Side-chain changes in a minibinder against an Actinomycetes N-terminal domain-containing protein

The binder covers a largely hydrophobic surface made of a helix, neighbouring strands and a more polar loop that leads into the helix. This surface belongs to an N-terminal domain-containing protein from Actinomycetes, and the sequence used may be one domain of it. All structures and binding effects here are predictions, not experimental findings.

Target sequence: MFAARFRSRSFNNTMPIWVQHEAAFEAGRVPEPIPTLVAGYRQSQGLGRQVMKGQSGYMILARVTGRFATETPSDAGSWRRLGPREKPKAGEVVRSRMVGARPAYVWDASQTDGELLPIKSHQRKSRGSP

Starting binder, 90 residues: QSSSGSGGPSTLVSFPKFVPDPKTGWFKLARVTHKVKDIPKEELKDYREFYKEWIKFFEKQVKKSKSPANIKIYKRFVKLMKEFLRLSKR

Here is the predicted structure of the unmutated complex.
Amino acid sequence: MFAARFRSRSFNNTMPIWVQHEAAFEAGRVPEPIPTLVAGYRQSQGLGRQVMKGQSGYMILARVTGRFATETPSDAGSWRRLGPREKPKAGEVVRSRMVGARPAYVWDASQTDGELLPIKSHQRKSRGSP
Amino acid sequence: QSSSGSGGPSTLVSFPKFVPDPKTGWFKLARVTHKVKDIPKEELKDYREFYKEWIKFFEKQVKKSKSPANIKIYKRFVKLMKEFLRLSKR
Repeated sequence: MFAARFRSRSFNNTMPIWVQHEAAFEAGRVPEPIPTLVAGYRQSQGLGRQVMKGQSGYMILARVTGRFATETPSDAGSWRRLGPREKPKAGEVVRSRMVGARPAYVWDASQTDGELLPIKSHQRKSRGSP
Repeated sequence: QSSSGSGGPSTLVSFPKFVPDPKTGWFKLARVTHKVKDIPKEELKDYREFYKEWIKFFEKQVKKSKSPANIKIYKRFVKLMKEFLRLSKR
């Protein structure tokens, strides 16, 4: 759900992420000054990686969308905002629109620990079996 | 293909963006190119308002930052966003 809202037409949060990551690098919290892979806290956990202690997330702006309904789409003043679980009435057209933005947080992969990320490297085979 | 001097009137805007990475499930930093004319009019209005707010934000960071390297990055981002606003004008 969250990832789908950041497709090609979501807010471009890259610049805030870059700024905050470079500050983390200058503070010694990450090994490289340029971010590579980012995810939310719960998203990274679901992907097998835990945010490490002391690693603050990077603040971004996430879209807040509302659902709107009308029986007469051509009348701009006729649109009413639906509640979070409100079903439209029969004959209503429903449209989602951005109604605001709120802070959200993401982490770079270097701020997490856990399962190795799949990267291309034939030289990185691990063979440390007893 | 061979290179060509295709300098069409529709200017491409290219900037870094985090996009979904199906290999990892994370968002990967990539370079994204847009044709300004291909952006739907309603979405273009939202992009323009969003970039105006980020320009204000980064211009404040330029004044507050003690890092010359960060200042250069912030100024570059402001320049790119202002160029988008210029190219996307009706």

The binder uses two strands and two helices. Its second strand pairs with the target backbone at Thr36 and Val38, while its helices lie against target Phe11, Met15, Pro16, Val19 and Leu61. Every change is in the binder, and each variant is built on and compared with the incumbent, the best design so far.

Variant 1 is Phe57Tyr/Phe77Ala. Phe57, in the first helix, has no consistent target contact, while Phe77, in the second, rests on target Met15 and Trp18. The pair is predicted to be beneficial and is carried forward. Tyr57 grazes target Phe2, Ala77 grazes target Met15 and Val19, and binder Tyr51 now reaches Met15. Removing a ring may let the helices settle differently, but neither change can be credited alone.

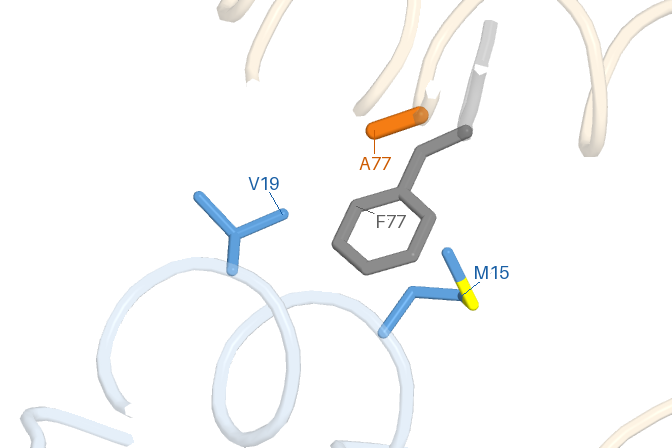
Phe77Ala near target Met15 and Val19, with the old binder overlaid on the new pose, the old side chain gray, the new one orange and target residues blue. Only one of the repeated predictions is pictured each time, with dashes for its possible hydrogen bonds; only those that persist from model to model count as bonds in the text.

Variant 2, Phe50Gly/Trp54Asn, replaces two first-helix aromatics. In the incumbent, Phe50 touches target Phe6, Asn12 and Asn13, and Trp54 touches target Phe2 and Pro16. Predicted affinity is higher, and this becomes the incumbent. The binder shifts, with Gly50 skimming target residues 10 to 12 and Asn54 hydrogen bonding to the backbone of target Asn12. Small or polar residues plausibly suit this loop's exposed backbone better than two large rings.

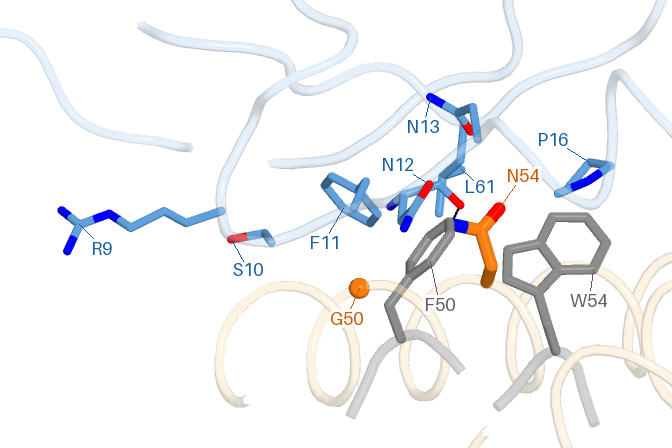
Phe50Gly/Trp54Asn beside target Arg9 through Asn13, Pro16 and Leu61.

Variant 3 alters both helices with Tyr51Val/Met81Val. Tyr51 lies against target Asn12 and Met15, and Met81 against target Met15 and Pro16. The pair is predicted to be neutral, so the incumbent stays. Val81 keeps Met15, while Val51 and binder Phe15 and Tyr47 meet target Phe11, perhaps offsetting the packing lost.

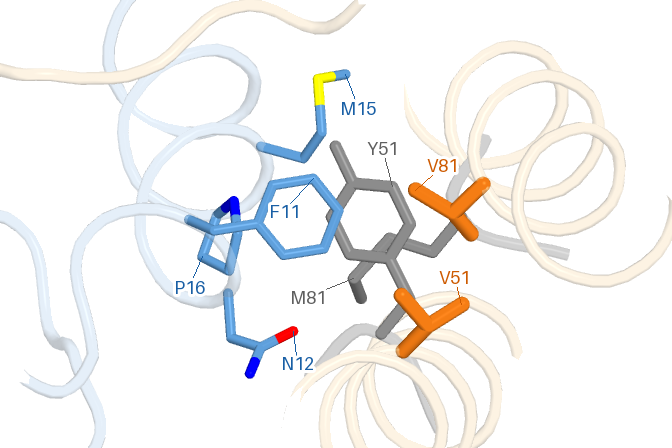
Tyr51Val/Met81Val with target Phe11, Asn12, Met15 and Pro16.

Variant 4 is Phe27Met/Glu53Trp. Second-strand Phe27 touches target Phe6 and Val38 and pairs with the Val38 backbone; first-helix Glu53 leans on target Phe11. The variant is predicted to bind worse and is dropped. Met27 preserves the pairing but misses Phe6, and Trp53 adds target Met98 and Ala101. Binder Phe58 and Tyr74 leave target Met59, so the losses may outweigh the added surface.

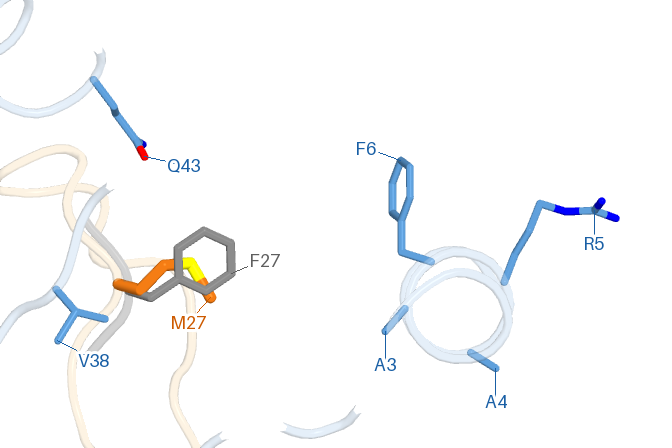
Phe27Met near target Arg5, Phe6, Val38 and Gln43.

Variant 5 combines Val19Ala/Asn54His. Binder Val19, in the first strand, has no stable partner on the target, and Asn54 bonds to the backbone of target Asn12. This is a poorer predicted binder and is not kept. His54 hydrogen bonds to target Asn13 and the Leu61 backbone, but binder Tyr51 loses Asn12. A ring at 54 may disturb the fit along the loop even as it adds contacts.

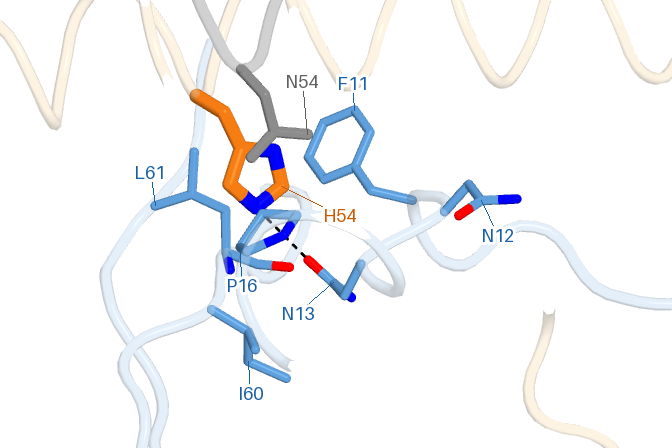
Asn54His among target Asn12, Asn13, Pro16 and Leu61.

Variant 6, Tyr47Val/Glu53Gly, changes first-helix residues that touch target Asn12 and Phe11, respectively. Predicted affinity is much lower, and the incumbent stands. Neither replacement holds a target contact. Lost packing against the loop is a likely cause, although valine and glycine also favor a helix less than the residues they replace.

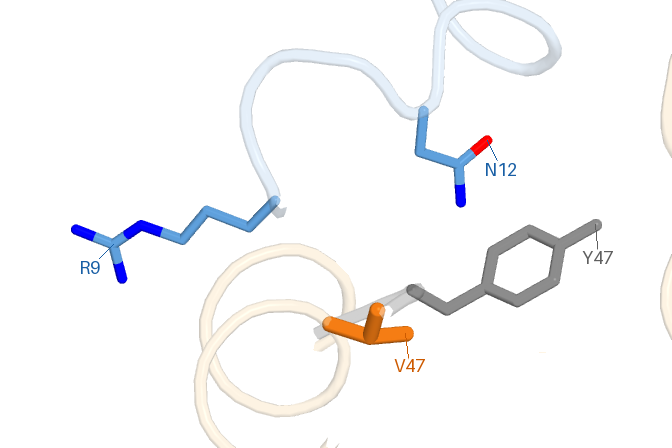
Tyr47Val with target Arg9 and Asn12.

Variant 7 is Gly25Ser/Arg76Tyr. The backbone of second-strand Gly25 hydrogen bonds to target Gln43, while second-helix Arg76 covers target Val19 and forms a salt bridge with Glu22. It is predicted to bind far more weakly and is set aside. The binder moves, Ser25 loses the hydrogen bond, and Tyr76 retains only Val19. An uncharged ring cannot replace the salt bridge, and serine may fit poorly where glycine sits; either could contribute.

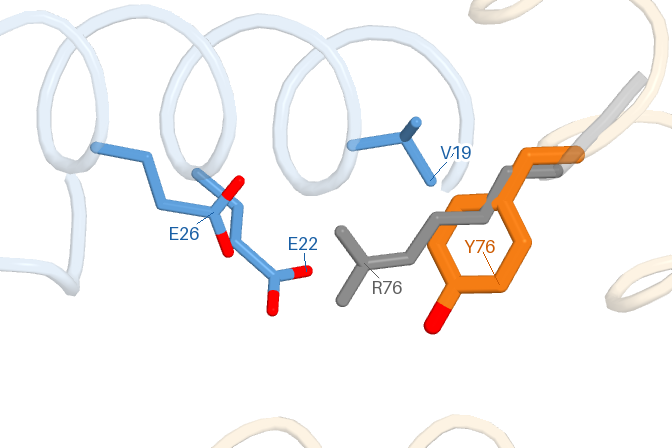
Arg76Tyr facing target Val19, Glu22 and Glu26.

Variant 8 brings Phe58Ile/Ala77Val. Phe58, in the first helix, spans target Pro16 and Met59, and Ala77 sits on target Val19. The pair is predicted to be strongly deleterious and is discarded. Both new side chains touch that valine in a shifted pose, with Val77 also reaching target Met15, and binder Tyr57 loses target Leu61. Isoleucine apparently cannot bridge the target's helix and strand as the ring does, though its effect is not isolated.

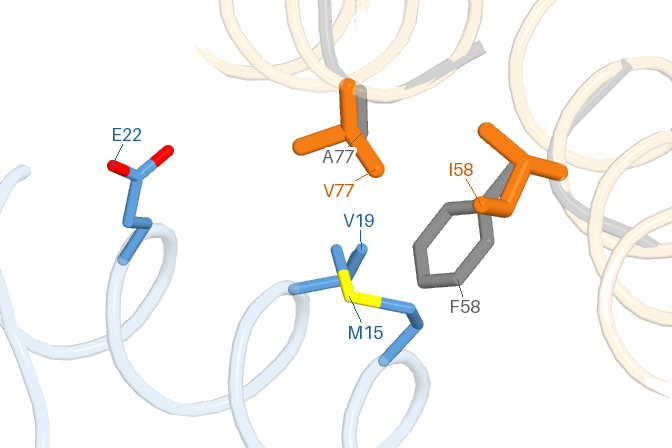
Phe58Ile/Ala77Val near target Met15, Val19 and Glu22, with the old binder overlaid on the new pose.

Variant 9 is Asp21Leu/Gly50Tyr. First-strand Asp21 just brushes target Leu37, as Gly50 does target residues 10 to 12. The result is a much poorer predicted binder, leaving the incumbent in place. Leu21 meets target Leu37 and Ile119, and Tyr50 hydrogen bonds to target Asn13 and the Leu61 backbone. However, binder Thr24 loses target Leu117 and Pro118, and binder Gly25 loses target Gln43. Accommodating the new side chains may unsettle the existing fit.

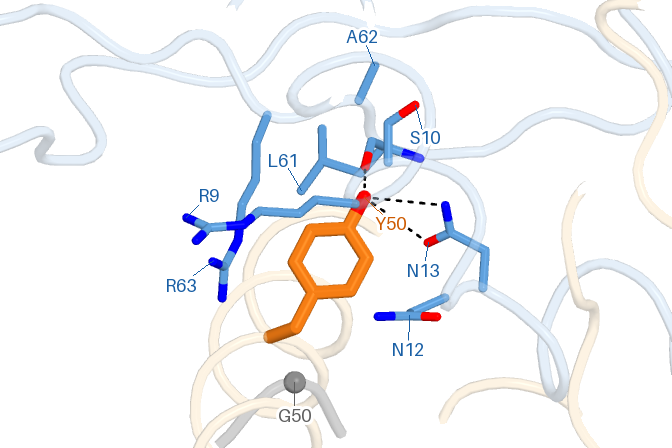
Gly50Tyr among target Asn12, Asn13, Leu61 and Arg63.

Variant 10, Trp26Glu/Phe27Pro, alters the second strand. Trp26 fills a target pocket that includes Leu37, Ala39, Leu47, Ala109 and Leu117, and Phe27 pairs with target Val38. Predicted affinity is about the same, and the incumbent stays. The binder repositions, giving up that pocket and the Val38 pairing, while Glu26 forms a salt bridge with target Arg5 and Pro27 rests against it. A different set of contacts may be compensating.

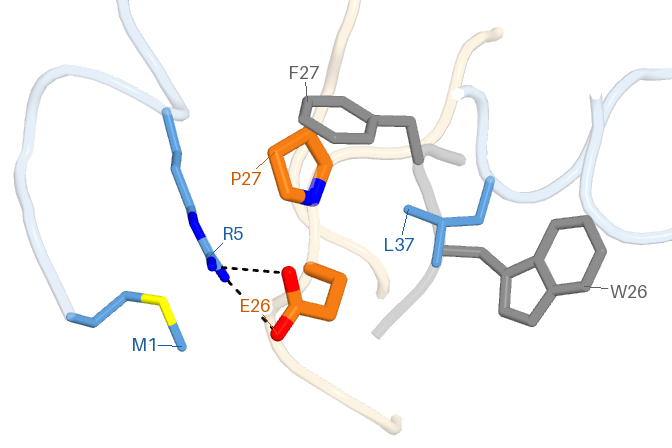
Trp26Glu/Phe27Pro near target Met1, Arg5 and Leu37, with the old binder overlaid on the new pose.

Variant 11 is Pro16His/Lys28Glu, one change in each strand. Binder Pro16 nestles against target Thr14, Met15 and Trp18, and Lys28 lies on target Leu37. It is predicted to bind more weakly and is not retained. His16 keeps Trp18 and a backbone hydrogen bond to Thr14, and Glu28 still touches Leu37. Reduced packing on Thr14 and Met15 may matter, as may the charge reversal.

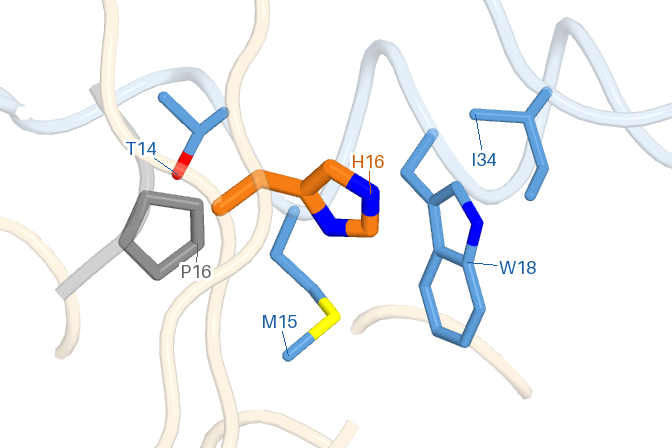
Pro16His against target Thr14, Met15, Trp18 and Ile34.

Variant 12 pairs Lys23Ala/Asp46Arg. Lys23, in the loop between the strands, has no lasting target contact, and first-helix Asp46 only grazes target Arg9. The changes are predicted to be neutral and are not adopted. Ala23 remains free of the target, and Arg46 brings a like charge near Arg9, a repulsion that solvent may soften.

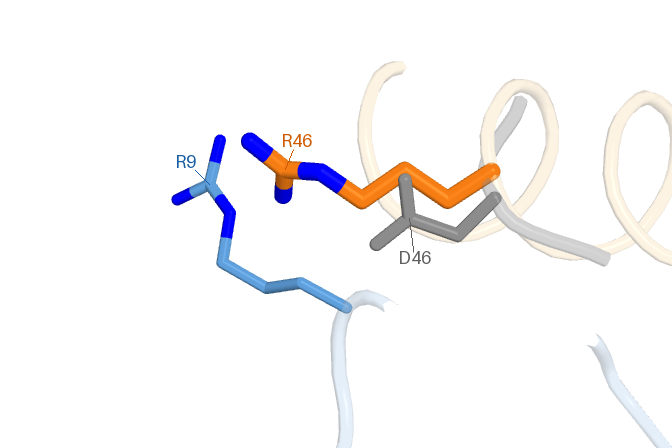
Asp46Arg beside target Arg9.

Variant 13 is Trp26Glu/Ala77Ile, replacing the pocket tryptophan and the alanine on target Val19. Predicted binding is essentially unchanged, so the incumbent remains. In a shifted pose, Glu26 has no regular partner, Ile77 touches target Pro16 and Val19, and binder Leu29 gains target Thr14. These contacts do not fully explain why vacating the pocket costs so little.

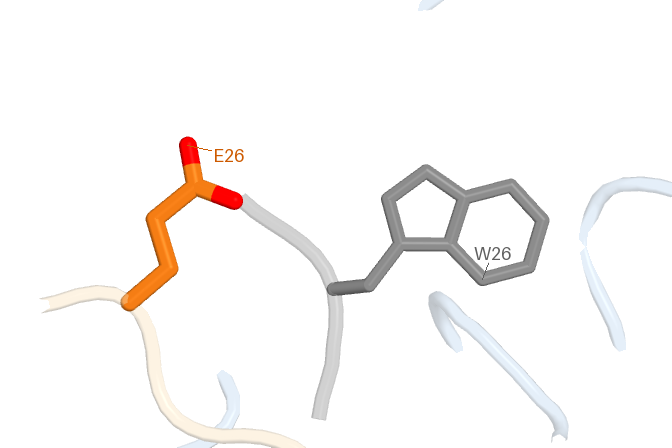
Trp26Glu with the old binder overlaid on the new pose and no target residue near enough to draw.

Variant 14 is Trp26Leu/Gln61Arg. Trp26 occupies its pocket, and first-helix Gln61 touches target Met59. This pair is also predicted to be neutral and is left behind. Leu26 reaches only target Leu37, Arg61 keeps Met59, and binder Leu29 adds target Thr14 and Ile17. Taken together, the replacements suggest that Trp26 matters less than its extensive packing implies.

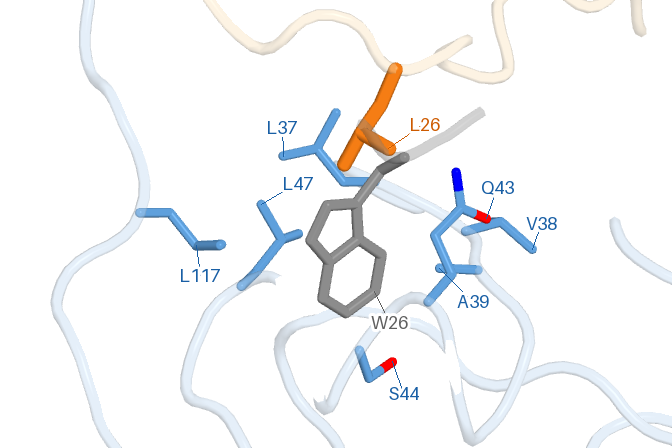
Trp26Leu among target Leu37, Ala39, Ser44, Leu47 and Leu117.

Variant 15 is Lys35Ser/Tyr57Phe. Lys35 sits in a loop without a consistent target contact, while Tyr57 now lies on target Met59 and Leu61. It is predicted to bind more tightly and becomes the incumbent. Ser35 stays off the interface, and Phe57, the starting residue restored, keeps both contacts and adds target Pro103. In the present pose, a ring without a hydroxyl may better suit this nonpolar patch, although Ser35 could also contribute.

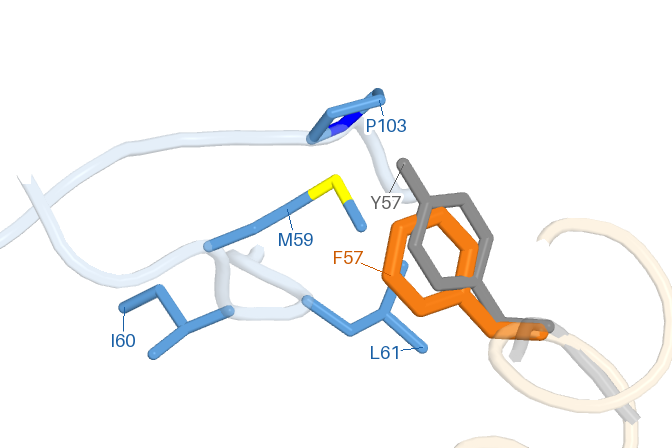
Tyr57Phe against target Met59, Ile60, Leu61 and Pro103.

Variant 16 is Tyr51Phe/Asn54Trp. Tyr51 touches target Asn12, and Asn54 now hydrogen bonds to target Asn13 and the Phe11 backbone. The variant is predicted to bind much worse and is dropped. Phe51 keeps Asn12, while Trp54 keeps the Asn13 bond and spreads onto target Pro16, Ile60 and Leu61. The Phe11 bond disappears and binder Phe58 loses target Met59, again suggesting that bulk at 54 displaces its neighbours.

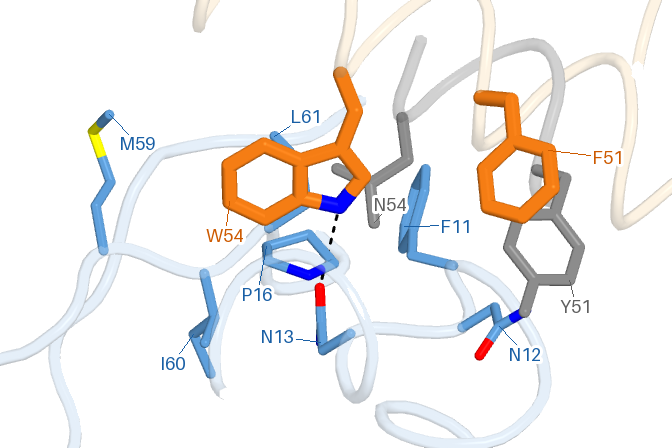
Tyr51Phe/Asn54Trp with target Phe11 through Asn13, Pro16 and Met59 through Leu61.

The best design overall is variant 15, which is predicted to bind far better than the start and has a confidently modelled interface. Its net changes are Lys35Ser/Phe50Gly/Trp54Asn/Phe77Ala.

Final binder: QSSSGSGGPSTLVSFPKFVPDPKTGWFKLARVTHSVKDIPKEELKDYREGYKENIKFFEKQVKKSKSPANIKIYKRAVKLMKEFLRLSKR

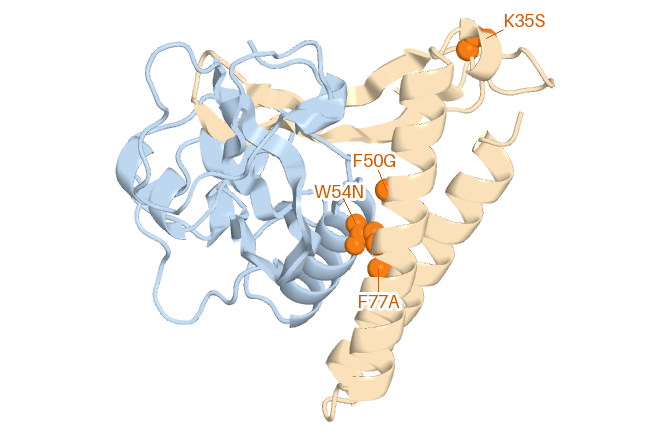
The final complex, with the target pale blue, the binder pale orange and side chains that differ from the start as orange spheres.

Because the changes come in pairs, preferences at single positions are inferences. Along the target loop around Phe11 and Asn12, the predictions favor binder Gly50 and a small hydrogen-bonding Asn54, flanked by Tyr47 and Glu53. On the nonpolar patch of target Pro16, Met59, Leu61 and Pro103, they favor phenylalanines at binder positions 57 and 58. Against the target helix, they favor binder Pro16, an arginine at 76 opposite target Glu22, and alanine at 77, though isoleucine there is tolerated in one pairing.

The favored design also keeps Gly25 and backbone pairing through binder Phe27 and Leu29, while Trp26 fills a pocket but can be replaced when other contacts rearrange. The predictions argue against rings at 50 or 54, trimming 47 and 53 together, and combinations that give up the Arg76 salt bridge or pull Phe58 off target Met59.